A protein surface built from small nonpolar side chains, a few aromatic rings and scattered charges poses a double problem: a binder must fit it closely enough to displace water, yet leave no charged group buried without a partner. Here that surface belongs to an AB hydrolase-1 domain-containing protein from Burkholderiaceae.

Target sequence: MTRSSMSWPPMPGEGFAPDFVAALPARRLAAGGALYVADAGDVGEPRLLFVHGAFHGAWCFGAWMQCLDEIGIASAALDLAGHGFLANEALPPTTTIDDYAEAIVEAASLPRRGLTVVGHSLGALAVARAAARIEFAGIVLLAPSPPGNLPGAARVAGVAPGEPVAPPAYELALQRYLGGQARAWSEHWYRLLGRESPAALNDRYTLGLAVDPAPLARKTHVVSAGPDDPARHPEGQDAAIARFYGASYRLLADAPHCLMLGPHSALALAEVLDWHRRPGGGVTPR

The starting design is an 87-residue minibinder: MLDEEEEDEIIEELFEVMEDLKEEIKEEIGSDEDYDDDILKVLAPFIRQHLKMVKDILSDSGDDNEDEKQSLIEYGRFVDEVEELLR

This is the structural model for those sequences.
Amino acid sequence: MTRSSMSWPPMPGEGFAPDFVAALPARRLAAGGALYVADAGDVGEPRLLFVHGAFHGAWCFGAWMQCLDEIGIASAALDLAGHGFLANEALPPTTTIDDYAEAIVEAASLPRRGLTVVGHSLGALAVARAAARIEFAGIVLLAPSPPGNLPGAARVAGVAPGEPVAPPAYELALQRYLGGQARAWSEHWYRLLGRESPAALNDRYTLGLAVDPAPLARKTHVVSAGPDDPARHPEGQDAAIARFYGASYRLLADAPHCLMLGPHSALALAEVLDWHRRPGGGVTPR
Amino acid sequence: MLDEEEEDEIIEELFEVMEDLKEEIKEEIGSDEDYDDDILKVLAPFIRQHLKMVKDILSDSGDDNEDEKQSLIEYGRFVDEVEELLR
């Protein structure tokens, strides 16, 4: 899709504008990808950076970024190379999670006060790799893919190298990513999915990518989905990921895998905002 | 255009979500009364938007939706109170 051709279907009562990101200026990254900054009417230094997972794009944070903008909190979202609004550009099939981590490092390397980075699913793995290379004030991992050195991590069959991977067929996309919500939402989000690098997928699927947990300790919050794919997110794995990273943990029992999309997403956004305001620590009692 | 089954799924889900959002707001406010305004500023607008979605769907149906309409009133009163706290 292109930025000018992206549209949201007219749905009765849909109040959040997923195309919010489409209206933001794009800043291209030397490492690949693009950064979209919502400056909340300020000097444009984002305090939150959002990183999408496999097959997704910056578009998936649009409702969150609009909400944050309306309350005066600057944020940015990243399109990884060949994703989202960059779908018409090449995505080399040799692109790895570490290549995505390089884009995250570039996006975060401007002077920032208390930058919190938020990674979803496969993007959480890229964030974890980036954390060894740049200091974040806070980290939130949403339905995270496991590091390869997590004891007991769920292995999944790898995909063939050589070509970008199309998003799975709709029924499989429901099982993996988009289920646990009304079908009208799932069908809408499915049409926005793009391709993915097989090398990046295989970094997760074959558990070949180790993560040093030390840079994440005591600054990371893991938010787990309730309904999710048991093959990729078996019961207990997200909590084990949190323990592995020395992170705090919250399960959102009614929220689906794509915690940033759809009507449940306000719950996960509240978790992000609460953590952002308390970097370097656990959830503060209210 | 949504068919009746799709509308019913959305309405059921939106009521479930509004209950979850209401409970999260109540937890944030709590008995300590030392709540974070920004958390409420995130959660309350979602309730308002979900109410609007359900109201729009129900107004198109023409069916007798008295129980759903009462629930909309109750969530509306709740979010009005939260918005008053934020003023």
């Amino acid at each position: 899709m292109t930025r000018s051709s992206m549209s949201w279907p007219p749905m009765p009562g849909e109040g959040f504008a997923p195309d919010f990101v489409a209206a933001l200026p794009a800043r291209r990254l030397a490492a690949g990808g693009a950064l979209y900054v919502a400056d909340a009417g300020d000097v444009g230094e984002p305090r939150l950076l959002f990183v999408h997972g496999a097959f997704h794009g910056a578009w998936c944070f649009g409702a969150w970024m609009q909400c944050l903008d309306e309350i005066g909190i600057a944020s940015a979202a990243l399109d990884l190379a060949g994703h989202g609004f960059l779908a018409n550009e090449a995505l080399p099939p040799t692109t790895t999670i570490d290549d995505y981590a390089e884009a995250i490092v570039e996006a975060a390397s401007l002077p920032r006060r208390g930058l919190t980075v938020v990674g979803h699913s496969l993007g959480a793995l890229a964030v974890a790799r980036a954390a060894a290379r740049i200091e974040f004030a806070g980290i939130v991992l949403l339905a995270p893919s496991p590091p390869g050195n997590l004891p007991g991590a769920a292995r999944v069959a790898g995909v063939a190298p050589g070509e970008p991977v199309a998003p799975p067929a709709y029924e499989l996309a429901l099982q993996r990513y988009l289920g646990g919500q009304a079908r009208a939402w799932s069908e809408h989000w499915y049409r926005l999915l793009g391709r993915e690098s097989p090398a990046a997928l295989n970094d997760r699927y074959t558990l070949g990518l180790a993560v040093d947990p030390a840079p994440l300790a005591r600054k990371t919050h893991v938010v787990s989905a309730g309904p999710d794919d048991p093959a990729r997110h078996p019961e207990g794995q997200d909590a084990a990921i949190a323990r592995f990273y020395g992170a705090s943990y919250r399960l959102l029992a009614d929220a689906p895998h794509c915690l940033m999309l759809g009507p449940h997403s306000a719950l996960a956004l509240a978790e992000v905002l609460d953590w952002h305001r308390r970097p370097g620590g656990g959830v503060t009692p209210r | 255009m949504l068919d009746e089954e799709e509308e019913d799924e959305i309405i059921e889900e939106l009521f479930e979500v509004m209950e979850d959002l209401k409970e999260e707001i109540k937890e944030e406010i709590g008995s300590d009364e030392d709540y974070d305004d920004d958390i409420l500023k995130v959660l309350a607008p979602f309730i308002r938007q979900h109410l609007k979605m359900v109201k729009d769907i129900l107004s198109d149906s023409g069916d007798d939706n008295e129980d759903e309409k009462q629930s909309l009133i109750e969530y509306g009163r709740f979010v009005d109170e939260v918005e008053e706290l934020l003023r």

All structures and effects described here come from computation, and none from experiment. The binder's first helix runs past target Ala182 and Pro263, while its second lies against the target helices bearing Cys67 and Ala266. Every mutation is in the binder, and each variant is built from and compared with the working design, the best so far.

The first variant changes Val42 to Lys, Leu43 to Phe and Ile57 to Val, all in the second helix. Val42 touches target Cys67 and Leu269, Leu43 touches target Ala266 and Ala270, and Ile57 has no steady partner. The variant ranks far worse. It cannot be placed reliably on the target, plausibly because lysine brings charge into a nonpolar patch.

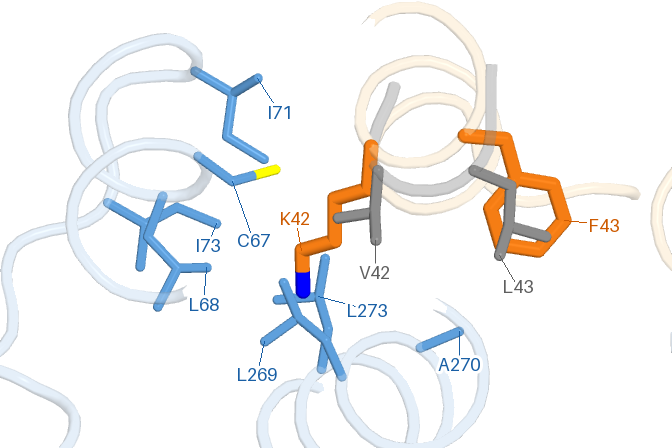
Val42 to Lys and Leu43 to Phe, overlaid on the earlier pose, with old side chains gray, new ones orange and target residues, including Cys67 and Ala270, blue. Only one of the repeated predictions is pictured each time, with dashes for its possible hydrogen bonds; the text goes by what most predictions agree on, which may be fewer bonds.

Next, Leu43 to Lys alters the same contact with target Ala266 and Ala270, alongside Glu5 to Met and Glu27 to Pro, both off the interface. This is a much poorer predicted binder, with no dependable placement. A buried lysine or a helix disrupted by proline could be responsible.

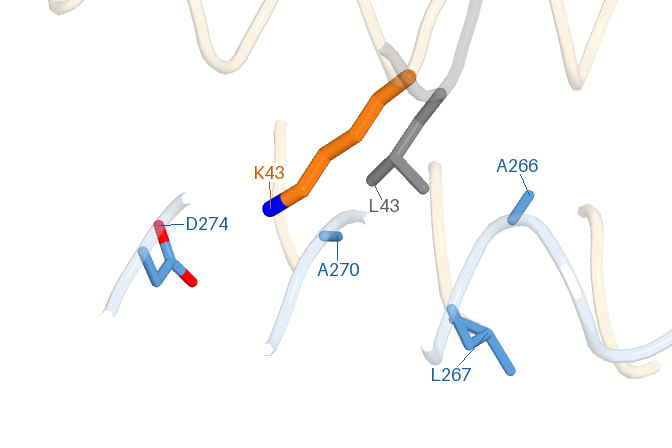
Leu43 to Lys beside target Ala266, Leu267 and Ala270.

Glu24 to Gln, Glu27 to Gln and Met53 to Lys follow. Glu24 pairs with target Arg250 but lies near target Glu271, Glu27 is free, and Met53 touches target Gly13 and Glu14. The ranking hardly moves. Gln24 hydrogen-bonds to the arginine, perhaps giving up attraction and repulsion together, and Lys53 moves to target Trp8 and Pro10.

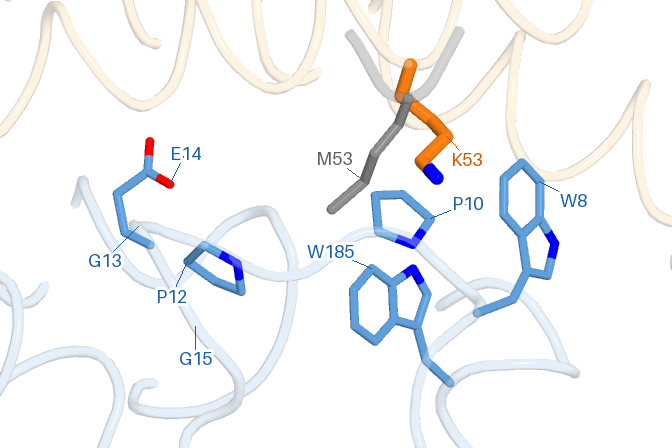
Met53 to Lys near target Trp8, Pro10, Gly13 and Glu14.

Another variant combines Leu2 to Tyr, Asp20 to Asn and Pro45 to Phe. Leu2 touches target Met11, Asp20 sits against target Asp254, and Pro45 makes no lasting contact. The modelled interaction gets stronger, and this becomes the working design. Tyr2 hydrogen-bonds to the backbone of target Pro10 and reaches target Ala184, while Phe45 covers target Gln66, Cys67 and Glu70. Added surface, relief of the aspartate repulsion and removal of a helical proline may all contribute.

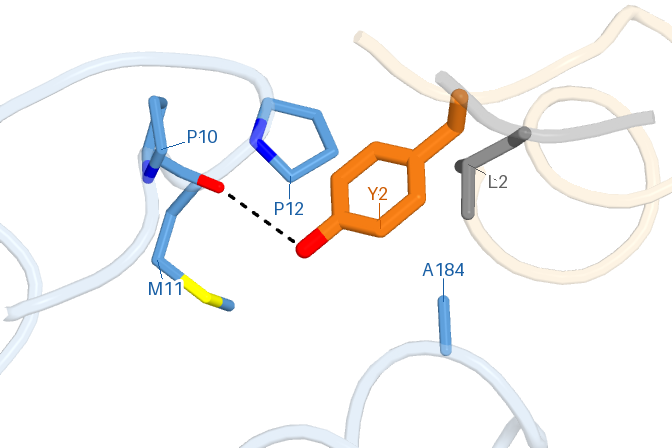
Leu2 to Tyr with target Pro10, Met11, Pro12 and Ala184.

Ile10 to Met, Glu13 to Tyr and Leu43 to Tyr come next. Ile10 rests on target Ala184 and Trp185, Glu13 hydrogen-bonds to the backbone of target Ala182, and Leu43 now only grazes target Ala266, Leu267 and Ala270. The variant comes out ahead in the prediction, and all three mutations join the working design. Met10 adds target Pro12, Tyr13 trades the hydrogen bond for contact with target Trp185, and Tyr43 settles onto the residues leucine grazed. Fuller packing probably helps, though no single mutation can take the credit.

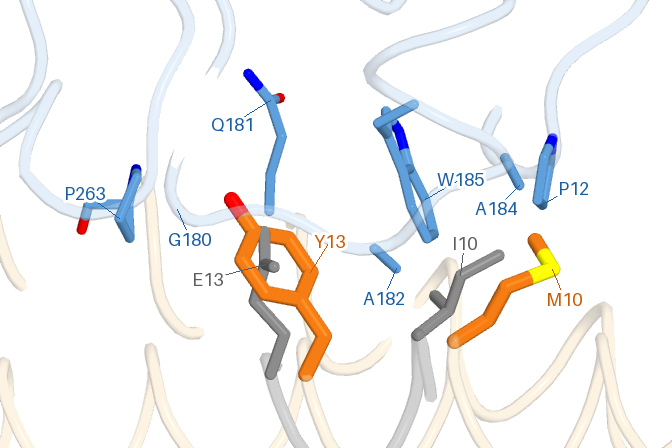
Glu13 to Tyr and Ile10 to Met near target Pro12, Ala182 and Trp185.

In the second helix, Asp38 to Trp, Phe45 to Glu and Phe46 to Leu are tried together. Asp38 forms a salt bridge with target Arg277, Phe45 lies over target Glu70, and Phe46 meets target Ala63, Cys67 and Ala266. The combination is expected to reduce affinity. Trp38 gains nonpolar contacts but forfeits the salt bridge, Glu45 faces a like charge, and Leu46 falls short of target Ala63. Any of these could matter.

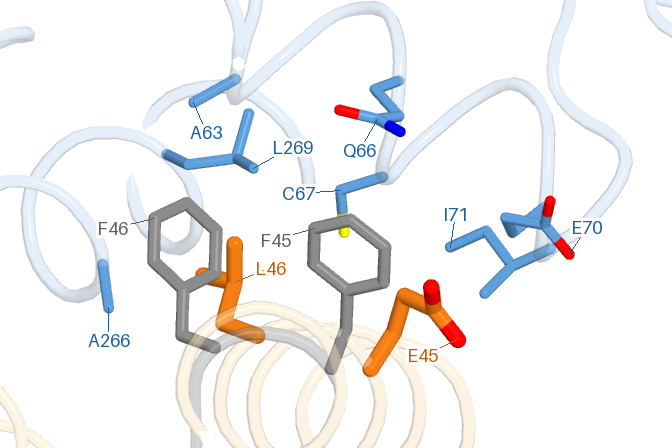
Phe46 to Leu and Phe45 to Glu against target Ala63, Cys67 and Glu70.

The next set is Glu9 to Lys, Leu14 to Trp and Tyr43 to Trp. Glu9 hydrogen-bonds to the backbone of target Arg183, Leu14 touches target Trp185, and Tyr43 covers target Ala266, Leu267 and Ala270. The modelled interaction gets much weaker. Lys9 loses its hold, but both tryptophans make contacts, including a hydrogen bond from Trp43 to the target backbone. The lost Glu9 bond is a suspect, though the contacts hardly explain so large a drop.

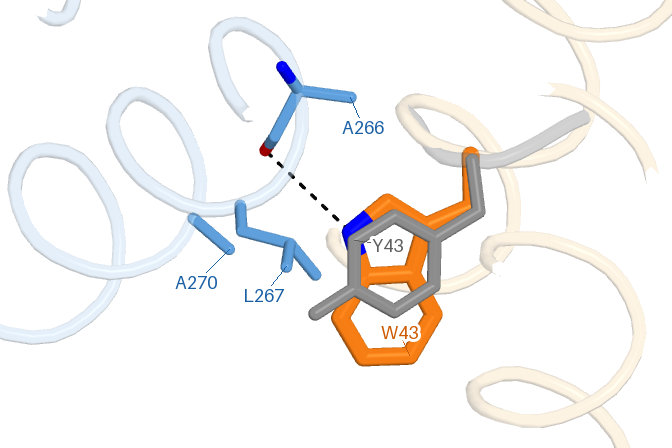
Tyr43 to Trp over target Ala266, Leu267 and Ala270.

Lys26 to Glu and Ser59 to Asp, both outside the interface, accompany Gln49 to Glu, which alters a residue brushing target Glu14, Phe16 and Gln66. Predicted binding stays about level. Glu49 leans on target Phe16, and extra negative charge seems tolerable at these peripheral positions.

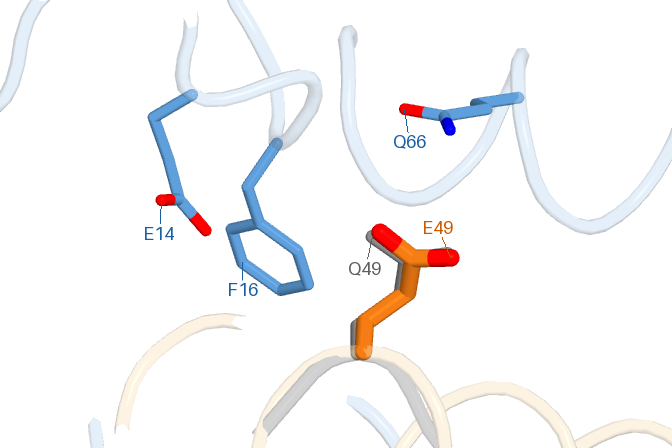
Gln49 to Glu near target Glu14, Phe16 and Gln66.

Asp38 to Ser, Val42 to Lys and Phe46 to Tyr replace a partner of target Arg277 and two residues lying on target Cys67 and Ala266. The variant comes out far behind in the prediction, without a trustworthy bound arrangement. Both Lys42 variants behave this way, which strengthens the case against charge there without isolating it.

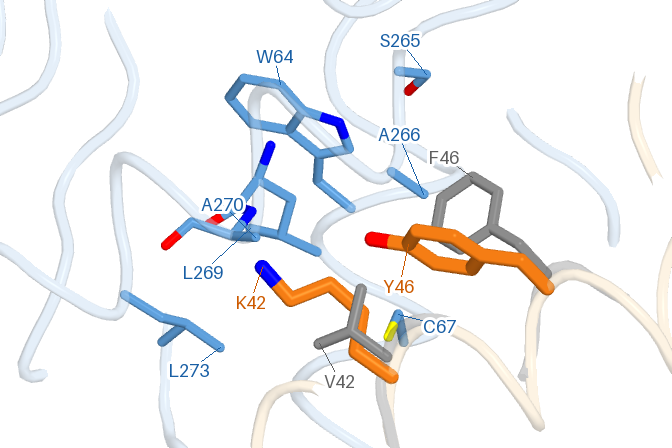
Phe46 to Tyr and Val42 to Lys, overlaid on the earlier pose near target Cys67, Ala266 and Leu269.

Then come Tyr13 to Gln, Glu16 to Arg and Asp36 to Ser. Tyr13 sits among target Gln181, Ala182, Trp185 and Pro263, Glu16 is free, and Asp36 lies near both target Arg277 and Asp274. The variant ranks about the same. Gln13 restores the hydrogen bond to the backbone of target Ala182, which may compensate for the ring, while Ser36 sheds both an attraction and a repulsion.

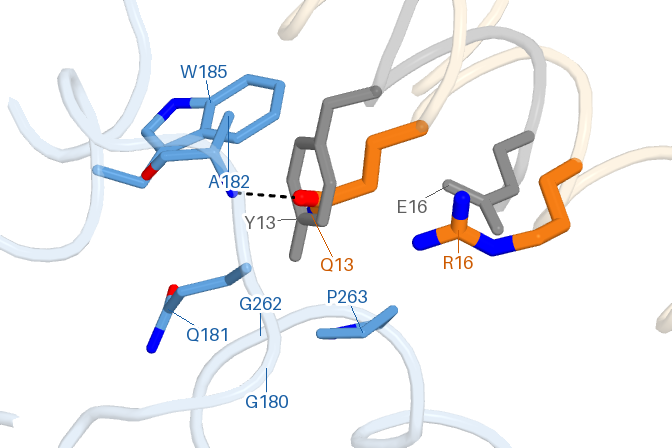
Tyr13 to Gln and Glu16 to Arg by target Ala182, Trp185 and Pro263.

Glu28 to Ile, Ile39 to Ser and Gln49 to Glu affect, respectively, a residue with no steady partner, one touching target Ala270 and one skimming target Phe16. Little change in affinity is expected. Glu49 again meets that phenylalanine and Ser39 scarcely reaches the alanine, suggesting that Ile39 contributes little.

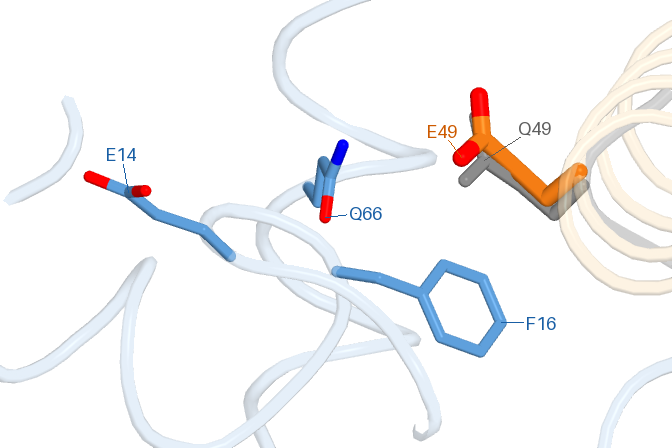
Gln49 to Glu with target Glu14, Phe16 and Gln66.

A further variant carries Asp36 to Glu, Phe46 to Trp and Asp56 to Leu. Asp36 pairs with target Arg277, Phe46 spans target Ala63, Cys67 and Ala266, and Asp56 hydrogen-bonds to the backbone of target Gly13. The prediction is essentially a tie. Glu36 keeps the salt bridge, Trp46 adds target Trp64, Ser265 and Leu269, and Leu56 loses the hydrogen bond, so gains and losses may cancel.

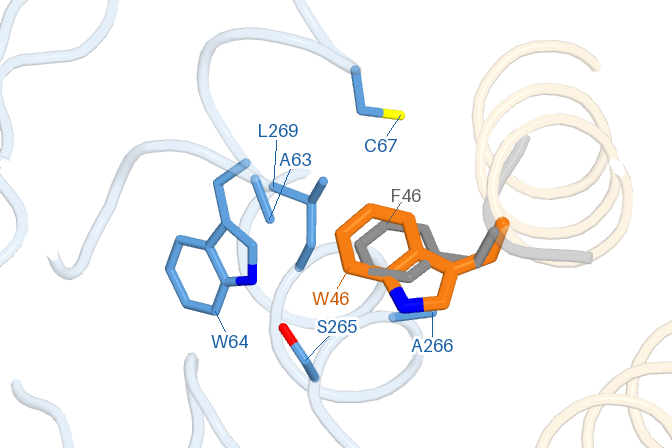
Phe46 to Trp among target Ala63, Trp64, Cys67 and Leu269.

Tyr2 to Phe, Phe45 to Tyr and Phe46 to Tyr remove a hydroxyl from the ring on target Ala184 and add one to each ring on target Cys67. The modelled interaction holds steady. The rings keep most of their contacts, and a new hydrogen bond from Tyr46 to target Ser265 may merely replace one to water.

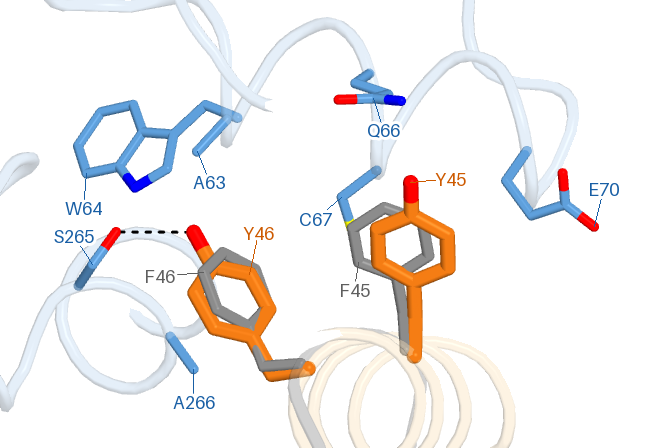
Phe46 to Tyr and Phe45 to Tyr near target Cys67, Glu70 and Ser265.

Phe45 to Tyr returns with Leu14 to Asn and Leu21 to Ile. Phe45 covers target Gln66, Cys67 and Glu70, while the leucines touch target Trp185 and Ala266, respectively. This is a comparable predicted binder. Tyr45 and Ile21 preserve their contacts and Asn14 nearly loses its own, so Leu14 appears dispensable.

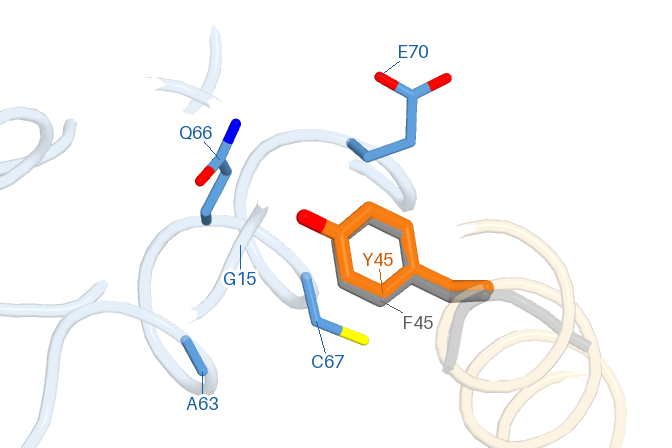
Phe45 to Tyr over target Gln66, Cys67 and Glu70.

Val17 to Ile, Leu21 to Val and Phe45 to Met change residues resting on target Pro263, Ala266 and the Gln66 patch, respectively. The variant ranks worse. Ile17 keeps its contact, but Val21 pulls back, Met45 misses target Gln66, and binder Val42 and Tyr43 lose contacts too. The likely cost is looser packing across the centre.

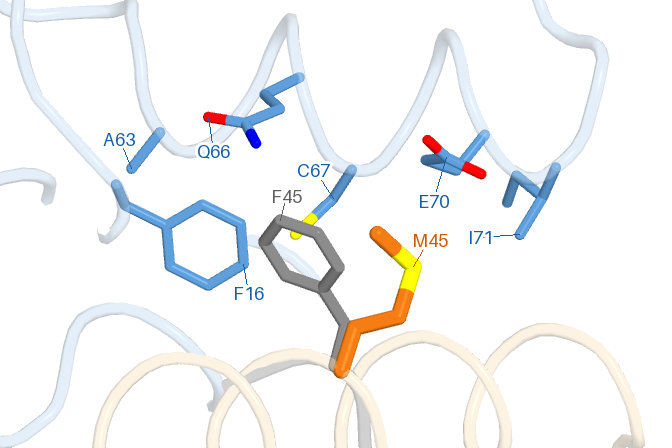
Phe45 to Met beside target Gln66, Cys67 and Glu70.

Glu24 to Tyr, Phe45 to Thr and Phe46 to Tyr replace a residue on target Leu267 and both rings on target Cys67. Predicted affinity is about unchanged. Thr45 retains target Cys67 and Glu70, while Tyr24 and Tyr46 hydrogen-bond to target His264 and Ser265, respectively. Either position 45 needs no ring or the tyrosines make up for it.

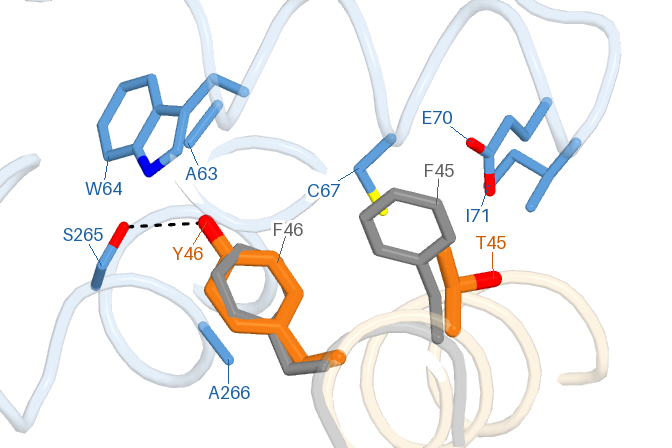
Phe46 to Tyr and Phe45 to Thr with target Cys67, Glu70 and Ser265.

Glu9 to Arg, Tyr13 to Pro and Tyr43 to Arg alter residues that meet the target's Arg183 backbone, Trp185 and Ala266 patch, respectively. The result is a far poorer predicted binder. The binder shifts, and none of the new residues holds a contact. Proline may distort the first helix, and arginine probably suits neither of its sites.

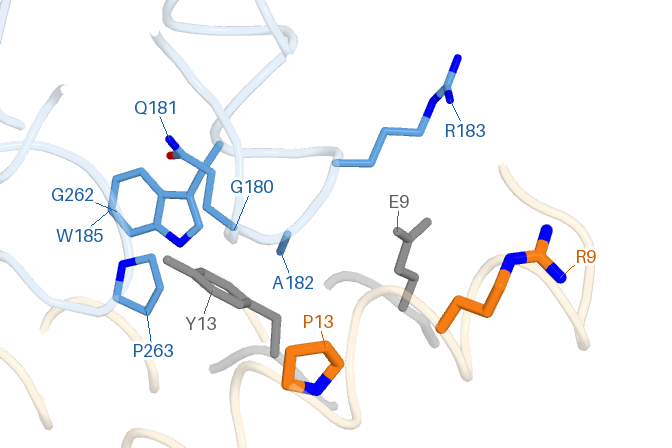
Tyr13 to Pro and Glu9 to Arg near target Ala182, Arg183 and Trp185.

The best design overall therefore carries Leu2 to Tyr, Ile10 to Met, Glu13 to Tyr, Asp20 to Asn, Leu43 to Tyr and Pro45 to Phe. It ranks better than the start, and its interface is predicted with confidence.

Final sequence: MYDEEEEDEMIEYLFEVMENLKEEIKEEIGSDEDYDDDILKVYAFFIRQHLKMVKDILSDSGDDNEDEKQSLIEYGRFVDEVEELLR

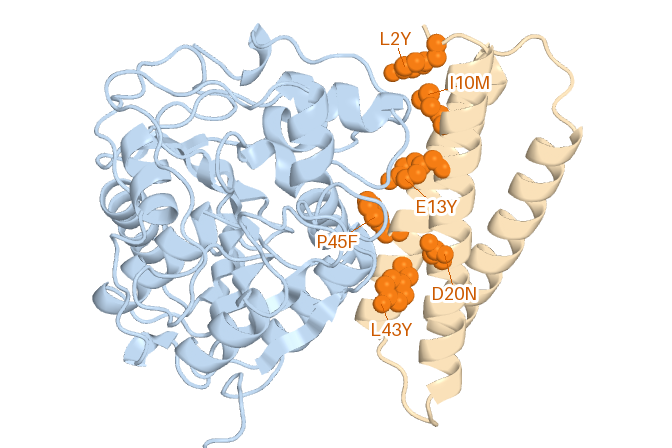
The final complex, with the target pale blue, the binder pale orange and side chains that differ from the start as orange spheres.

Because the mutations come in groups, each positional preference is an inference. The predictions favor an uncharged, closely fitted centre against target Cys67, Ala266 and Ala270: valine at binder position 42, tyrosine at 43 and an aromatic ring at 46. Phenylalanine or tyrosine suits 45, with threonine tolerated in one combination. Along the binder's first helix, they favor Glu9 bonded to the target backbone, Met10 and either tyrosine or glutamine at 13 against target Trp185, a neutral residue at 20, and leucine or isoleucine at 21. At the rim, they favor keeping binder Asp38 paired with target Arg277. They disfavor variants with positive charge at binder positions 9, 42 or 43, an acid at 45, new helical prolines, or tryptophans at both 14 and 43.